# Mutational analysis of a minibinder against a Pseudomonadota sulfurtransferase

The surface that the binder covers on its target, a sulfurtransferase from Pseudomonadota, is assembled from loops and helical segments. Arginines and lysines lie alongside phenylalanines, a leucine and a loop glycine. The 72-residue minibinder meets this surface mainly through its first helix. All structures and effects described here are predicted, and none rests on measurement.

Target sequence: MKKLGFSIFIYLISTMASAEVFEIGNNQLSSLIEKQVPIIDIRRQEEWNQTGIVKDSILMTFFNKNGKADTENWLKNLDLVAKKNEPFILICRTGRRTSLVAKFLSEKLNYEKVYDVTDGITEWIKKGNTVVKP

Starting binder sequence: SEAEVIEEMDDLIREIYVLLEFGTAPAIAKAQRLLAKLEDIIENDPPLTEKTRENYREIVKGIKKALNKLLQ

The predicted pose of the binder on its target:
């Protein structure tokens, strides 16, 4: 009688690192900045000049005035800031642009720790937080 | 107002370009539906000036060029 090897292969269910977007508010933004997580402002230069920027923001425009992106070059610059398993923060004016970009980075390119400031720099300023000259 | 319509058009344009970066068949189909909506706004929404319409017609030409390259 052959024993049917009913060894349930306990496969290591590889916990595939789940690509995920973390939507954050201003308190979490302040906490992550204190931990030196890089913050990327994806707005255009005229917007930085108009409002100021969050201190130490890395200034990397994603969408030009016509709504198009040089995605290839933008991603090369992102790789200098954070690897796919490293955290970084995206901020824009109101969160609308960063919601699109964060989803793309997470779902298409498998960035694992994308933090998206859901109400953008507008809410940061409204709550009395400091901005600096770009 | 013209400003509100411009904001809506800019949102559509950005979403279209991100969908083209996704590049999947469902994403491209959605980009095409959004492009049709954008063209309707450009031609038919009353608050737009003719200068604004012409600017956005040029942007649509760029989107169509990008779409055509993907569909080859």
């Amino acid at each position: 009688m052959k024993k049917l090897g009913f060894s349930i292969f306990i496969y290591l269910i590889s916990t595939m690192a789940s690509a995920e977007v973390f939507e954050i508010g201003n308190n979490q933004l302040s906490s992550l900045i204190e931990k030196q997580v890089p913050i990327i402002d994806i707005r255009r230069q005229e917007e930085w000049n108009q409002t100021g920027i969050v201190k130490d923001s890395i200034l990397m425009t994603f969408f030009n005035k016509n709504g198009k992106a040089d995605t290839e070059n933008w991603l090369k610059n992102l790789d200098l800031v954070a690897k796919k398993n490293e955290p970084f923060i995206l901020i824009c004016r109101t969160g609308r642009r960063t919601s699109l970009v964060a989803k793309f980075l997470s779902e298409k390119l498998n960035y694992e720790k994308v933090y998206d400031v859901t109400d953008g720099i507008t809410e940061w300023i409204k709550k009395g937080n400091t901005v600096v000259k770009p | 107002s013209e400003a509100e319509v411009i904001e809506e058009m800019d949102d559509l344009i950005r979403e279209i370009y991100v969908l083209l970066e996704f590049g999947t068949a469902p994403a491209i189909a959605k980009a095409q539906r959004l492009l049709a909506k954008l063209e309707d706004i450009i031609e038919n929404d009353p608050p737009l000036t003719e200068k604004t319409r012409e600017n956005y017609r040029e942007i649509v030409k760029g989107i169509k060029k990008a779409l055509n390259k993907l569909l080859q």

Each round mutates the baseline, the best binder so far, and is judged against it.

## Round 1: Arg14→Glu

With Arg14→Glu, predicted binding falls steeply. Binder Arg14, in the first helix, rests against target Phe63 and Arg97, close to the like charges of Arg44 and Arg97. Glutamate would seem a natural match, yet the variant has no reliable placement, which the contacts do not explain. The starting design remains the baseline.

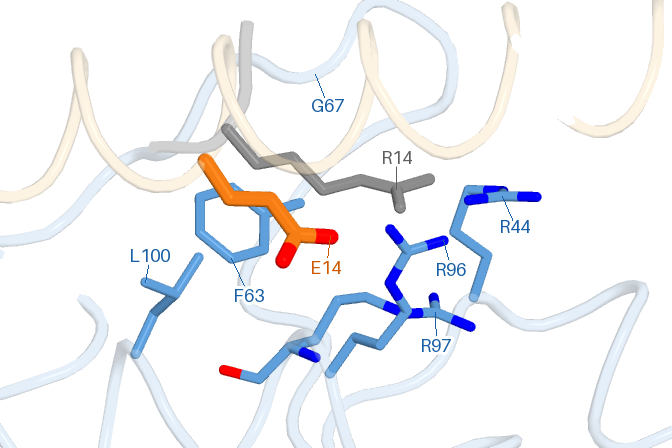
Arg14→Glu, with the old side chain in gray, the new one in orange and target residues, including Arg44, Phe63, Arg96 and Arg97, in blue. Here and below, any dashes link polar atoms that lie close in one sampled model; the text follows the consensus of the predictions, so the two can differ.

## Round 2: Ile13→Ala

Ile13→Ala yields a binder expected to grip the target far more firmly than the baseline. Isoleucine at this first-helix position presses on target Gly67, whereas alanine only grazes Asn66 and Gly67. Removing bulk plausibly lets the helix settle against the loop. The mutation is carried forward.

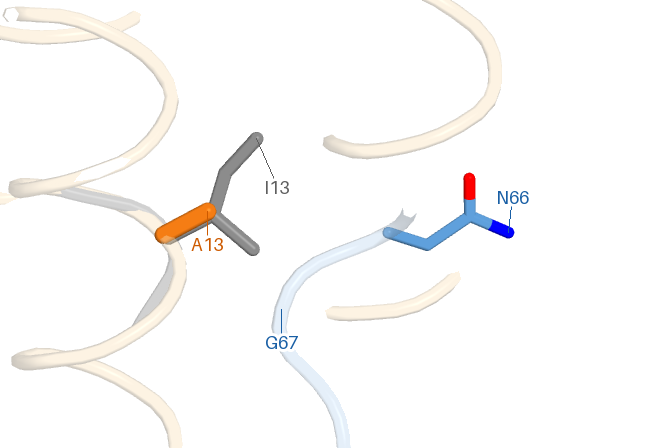
Ile13→Ala beside target Asn66 and Gly67.

## Round 3: Arg14→Trp

Set against the new baseline, the Arg14→Trp variant is much inferior in modelled binding. Arginine now contacts target Gly67 as well as Phe63 and Arg97, while tryptophan gives no dependable complex. Its rigid indole may be too large for the site, and it is not kept.

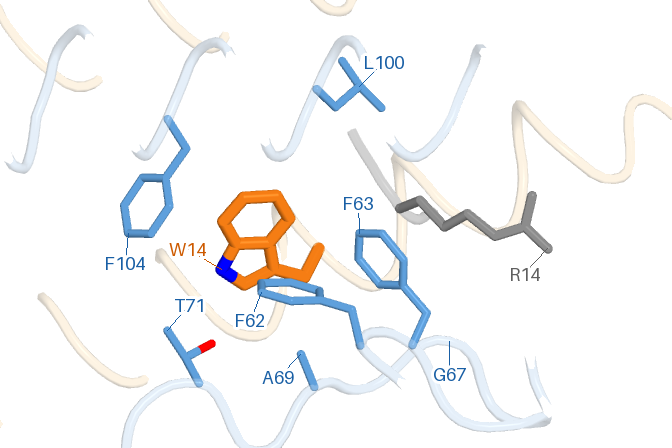
Arg14→Trp with target Phe62, Phe63, Gly67 and Leu100.

## Round 4: Arg14→Gln + Val18→Ala

Computed binding drops sharply with Arg14→Gln + Val18→Ala. Glutamine preserves contact with target Phe63, Gly67 and Arg97 while removing the positive charge. One turn along the helix, binder residue 18 exchanges target Phe63 for Leu100. Losing valine's fit against the aromatic ring may be costly, but the two effects cannot be separated. The baseline stands.

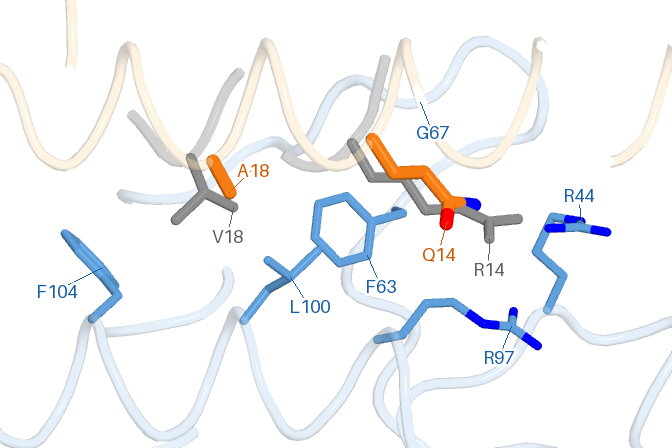
Arg14→Gln + Val18→Ala among target Phe63, Gly67, Arg97 and Leu100.

## Round 5: Asp11→Ser

Asp11→Ser gives a binder predicted to hold the target much less firmly. Binder Asp11, in the first helix, lies against target Arg96 and forms a salt bridge with it. Short, neutral serine cannot supply that pairing, which may be why the binding mode becomes uncertain. Aspartate stays.

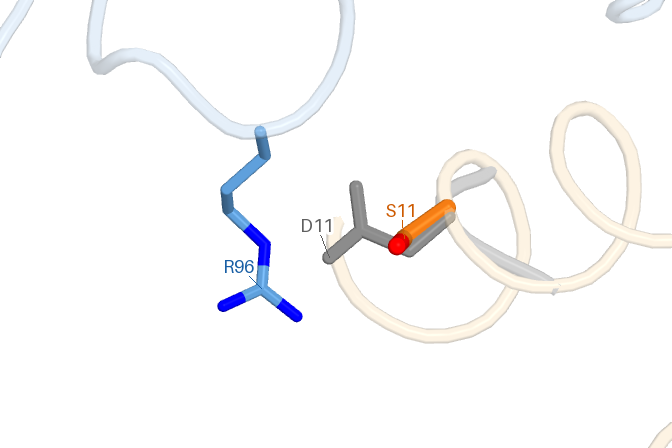
Asp11→Ser near target Arg96, with the variant superimposed on the baseline pose.

## Round 6: Arg14→Leu + Val18→Leu

The Arg14→Leu + Val18→Leu variant is far inferior to the baseline in predicted binding. Both original residues touch target Phe63, and although leucine often suits an aromatic neighbour, no convincing arrangement emerges. Either a nonpolar group near the target's arginines or added bulk at position 18 could be responsible. Neither mutation is retained.

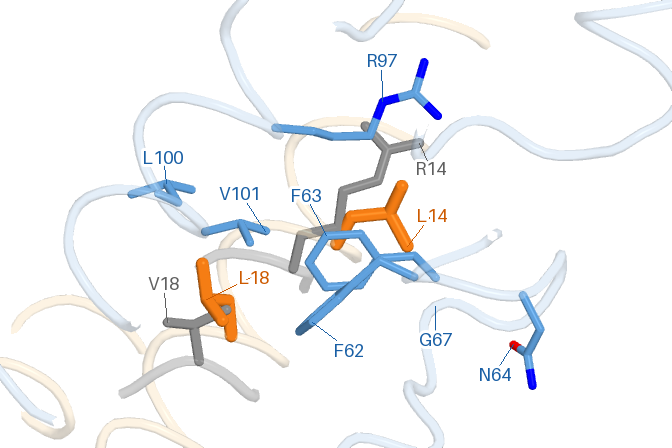
Arg14→Leu + Val18→Leu with target Phe63, Gly67, Arg97 and Leu100.

## Round 7: Glu15→Asp + Glu21→Arg

With Glu15→Asp + Glu21→Arg, modelled binding declines severely. Along the baseline's first helix, Glu15 lies against target Leu100, and Glu21 against target Thr71 and Phe104. The variant cannot be positioned with confidence and is discarded. Shorter reach at position 15, or a positive charge at 21 facing a basic surface, might contribute.

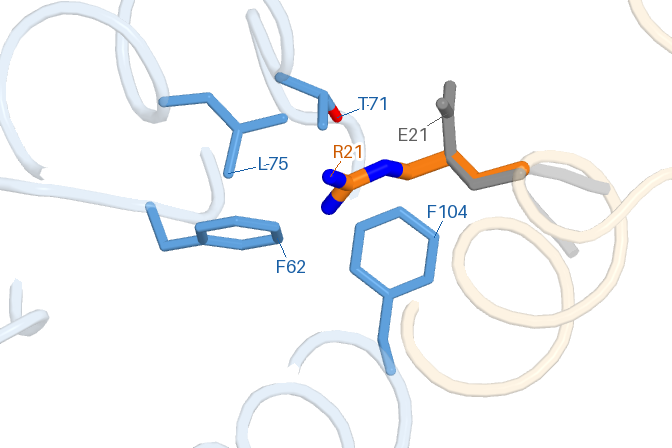
Glu21→Arg near target Thr71 and Phe104, with the variant overlaid on the baseline pose.

## Round 8: Arg14→Glu

Arg14→Glu, applied to the Ala13 baseline, yields a binder predicted to grip more firmly. Glutamate keeps the contacts with target Phe63, Gly67 and Arg97, and replaces an encounter between like charges with salt bridges to Arg44 and Arg96. Binder Val18 also gains contact with target Leu100. This variant becomes the baseline.

The same mutation fares very poorly in round 1, where the only difference is isoleucine at position 13. One interpretation is that glutamate can exploit the arginines only once its smaller neighbour allows the helix to seat.

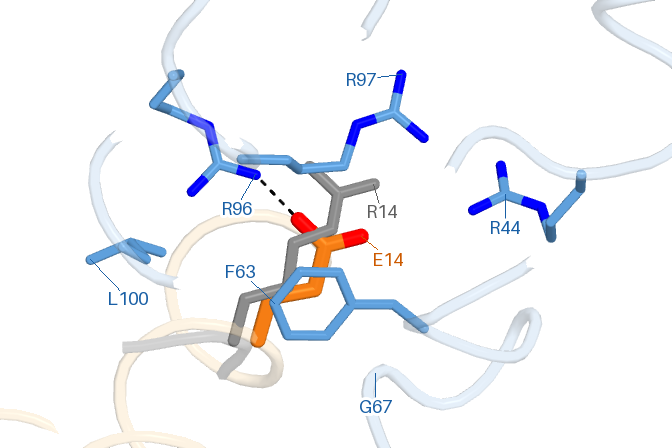
Arg14→Glu among target Arg44, Phe63, Arg96 and Arg97.

## Round 9: Glu21→Lys

Compared with this baseline, the Glu21→Lys variant shows greatly inferior computed binding. Glutamate's fit against target Thr71 and Phe104 gives way to a poorly defined complex. Repulsion from the target's lysines is a possible cause, although glutamate has no salt bridge here to lose. The mutation is dropped.

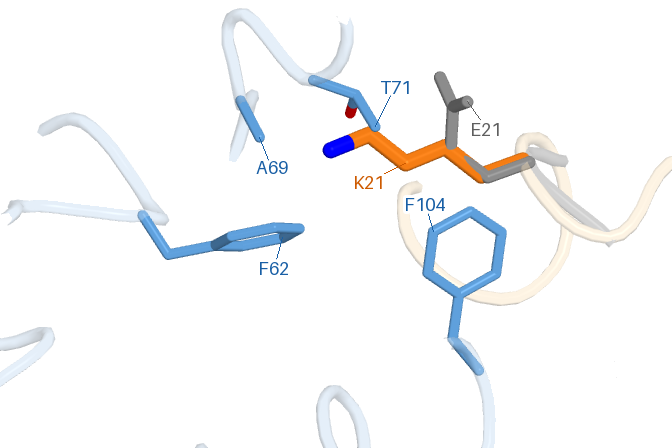
Glu21→Lys near target Thr71 and Phe104, with the variant placed on the baseline pose.

## Round 10: Glu14→Tyr

Expected binding goes down substantially with Glu14→Tyr. Tyrosine still meets target Phe63, Gly67 and Arg97, but the salt bridges to Arg44 and Arg96 disappear. The binder shifts, separating its Val18 from target Leu100 and its Phe22 from target Lys103. Packing alone appears insufficient to replace the charge, and glutamate is retained.

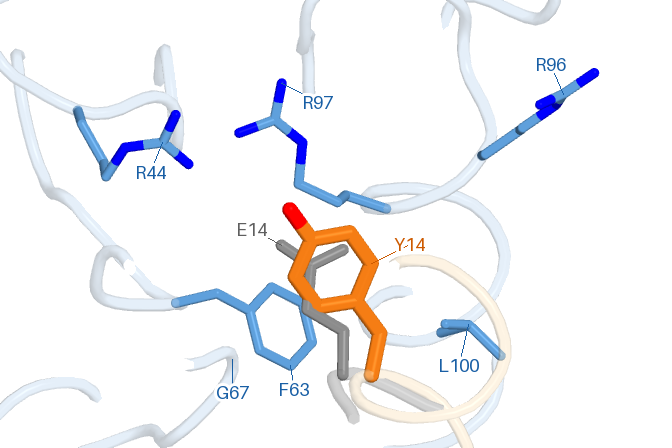
Glu14→Tyr with target Arg44, Phe63, Arg96 and Arg97.

## Round 11: Ala13→Val

Ala13→Val produces a binder modelled to hold less firmly than the baseline. Where alanine brushes the target loop, valine bears on Gly67, as isoleucine does in the starting design. Both branched residues trail alanine, suggesting that fuller contact here amounts to crowding. Alanine remains.

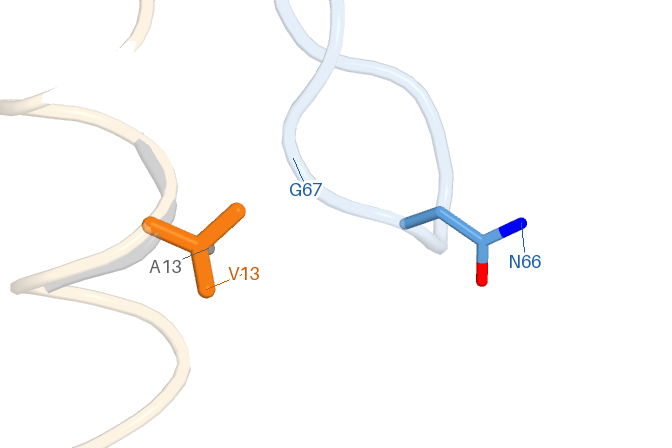
Ala13→Val next to target Asn66 and Gly67.

## Round 12: Asp10→Gln

The Asp10→Gln variant is essentially indistinguishable from the baseline in predicted binding. Aspartate, in the first helix, makes only glancing contact with target Lys65, while glutamine hydrogen-bonds to the backbone of target Asn64. The new bond may merely compensate for bonds to water that it displaces. The baseline is unchanged.

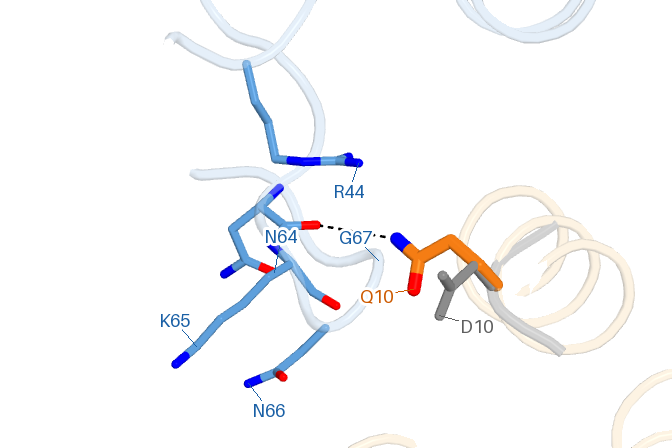
Asp10→Gln alongside target Asn64, Lys65 and Asn66.

## Round 13: Asp11→Val + Glu15→Leu

With Asp11→Val + Glu15→Leu, computed binding falls a long way. Leucine maintains contact with target Leu100, but valine loses the salt bridge to Arg96 and finds no lasting partner. The binder moves, and its Glu14 no longer pairs with target Arg44. Round 5 makes the loss of aspartate a likely cause, although leucine is not tested alone. Both mutations are set aside.

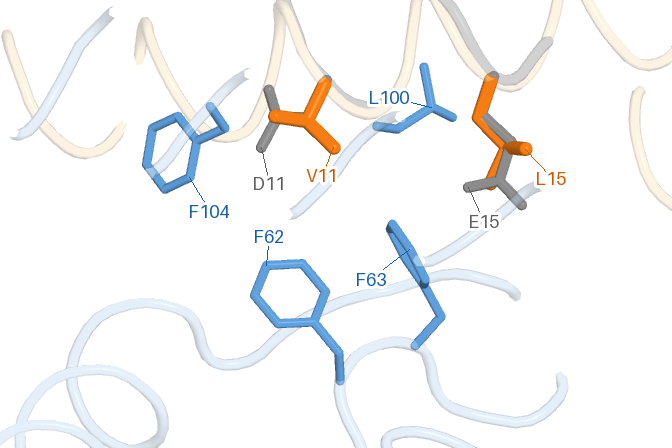
Asp11→Val + Glu15→Leu with target Phe63, Leu100 and Phe104, the baseline binder being superimposed on the new pose.

## Round 14: Glu21→Val

Glu21→Val yields a binder with a far weaker predicted grip. Although glutamate's target neighbours, Thr71 and Phe104, are uncharged, nonpolar valine leaves the binder without a trustworthy orientation. It may be too short to reach them, and its branching is less favourable in a helix. The baseline keeps glutamate.

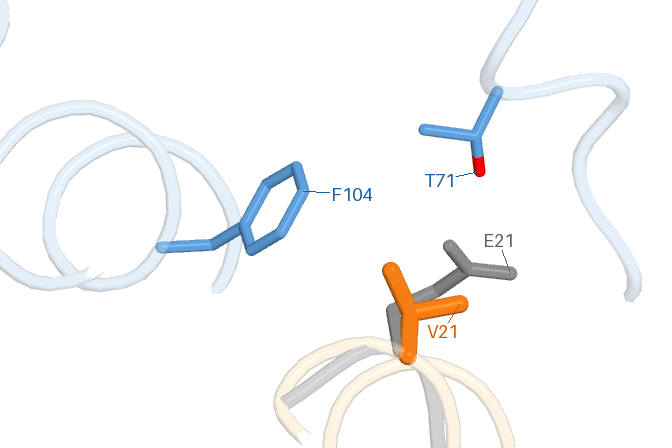
Glu21→Val with target Thr71 and Phe104.

## Round 15: Glu21→Asn

Against the baseline, the Glu21→Asn variant is much inferior in modelled binding and is not adopted. Asparagine is polar, but no well-defined interface replaces glutamate's contact with target Thr71 and Phe104. Since long cationic and short neutral residues all fare poorly, the position may need both reach and negative charge.

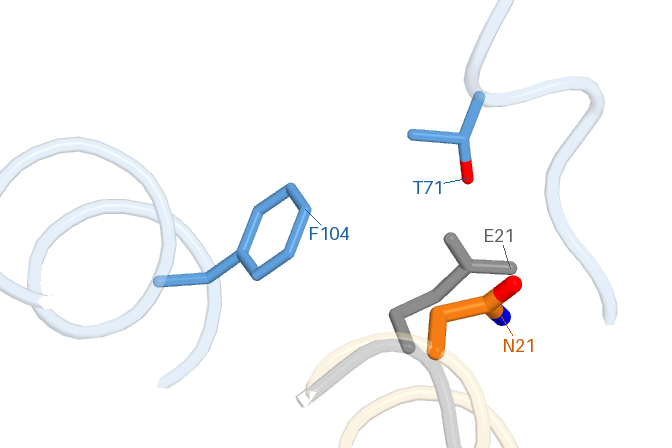
Glu21→Asn beside target Thr71 and Phe104, with the variant aligned to the baseline pose.

## Round 16: Phe22→Met + Leu70→Ala

Predicted binding rises with Phe22→Met + Leu70→Ala, and both are kept. Phenylalanine, in the first helix, lies against target Lys103, Phe104, Glu107 and Lys108. Methionine packs only against Phe104 but preserves the backbone hydrogen bond to Lys108. Binder Glu21 gains its own backbone hydrogen bond to that lysine, while binder Glu14 loses its salt bridge to target Arg44.

Position 70, in the binder's third helix, has no persistent target contact before or after. Flexible methionine may let the first helix sit more comfortably, but an indirect effect of alanine cannot be excluded.

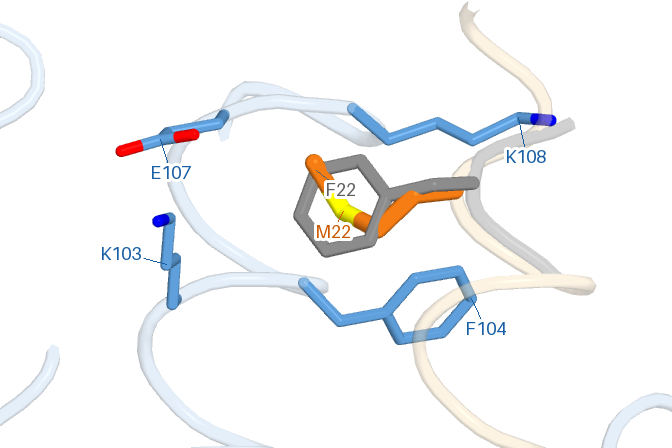
Phe22→Met among target Lys103, Phe104, Glu107 and Lys108.

## The resulting design

The best design carries Ile13→Ala + Arg14→Glu + Phe22→Met + Leu70→Ala. Its predicted binding is far better than that of the starting design, and its interface is modelled with confidence.

Final binder sequence: SEAEVIEEMDDLAEEIYVLLEMGTAPAIAKAQRLLAKLEDIIENDPPLTEKTRENYREIVKGIKKALNKALQ

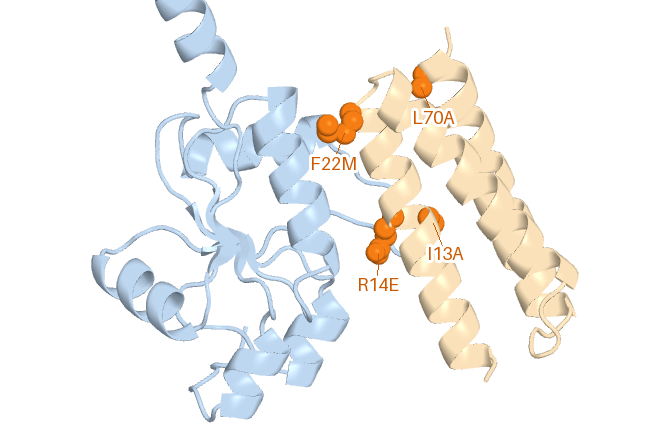
The final complex, with the target in pale blue, the binder in pale orange and side chains that differ from the start as orange spheres.

## What the target asks of a binder

The predictions favour a helix that presents acidic residues to the target's arginines. Binder Asp11 and Glu14 both pair with target Arg96, and Glu14 also rests against Phe63, Gly67 and Arg97. Its advantage appears with a small alanine at position 13 and is absent with isoleucine there. Binder Glu7, which is never varied, pairs with target Arg93 in the final model.

Further along, binder Val18 covers target Phe63 and Leu100, and binder Glu15 also meets Leu100. These positions change only in double mutants, so their individual preferences remain uncertain. Position 21 favours glutamate against target Thr71 and Phe104, while position 22 accommodates hydrophobic methionine on Phe104, a change tested only together with Leu70→Ala. Binder Tyr17 and Ile59 add untested contacts with the target loop from Asn66 to Lys68.

The predictions disfavour branched bulk at position 13, large aromatic residues at 14, removal of the acid at 11, and positive or short neutral side chains at 21.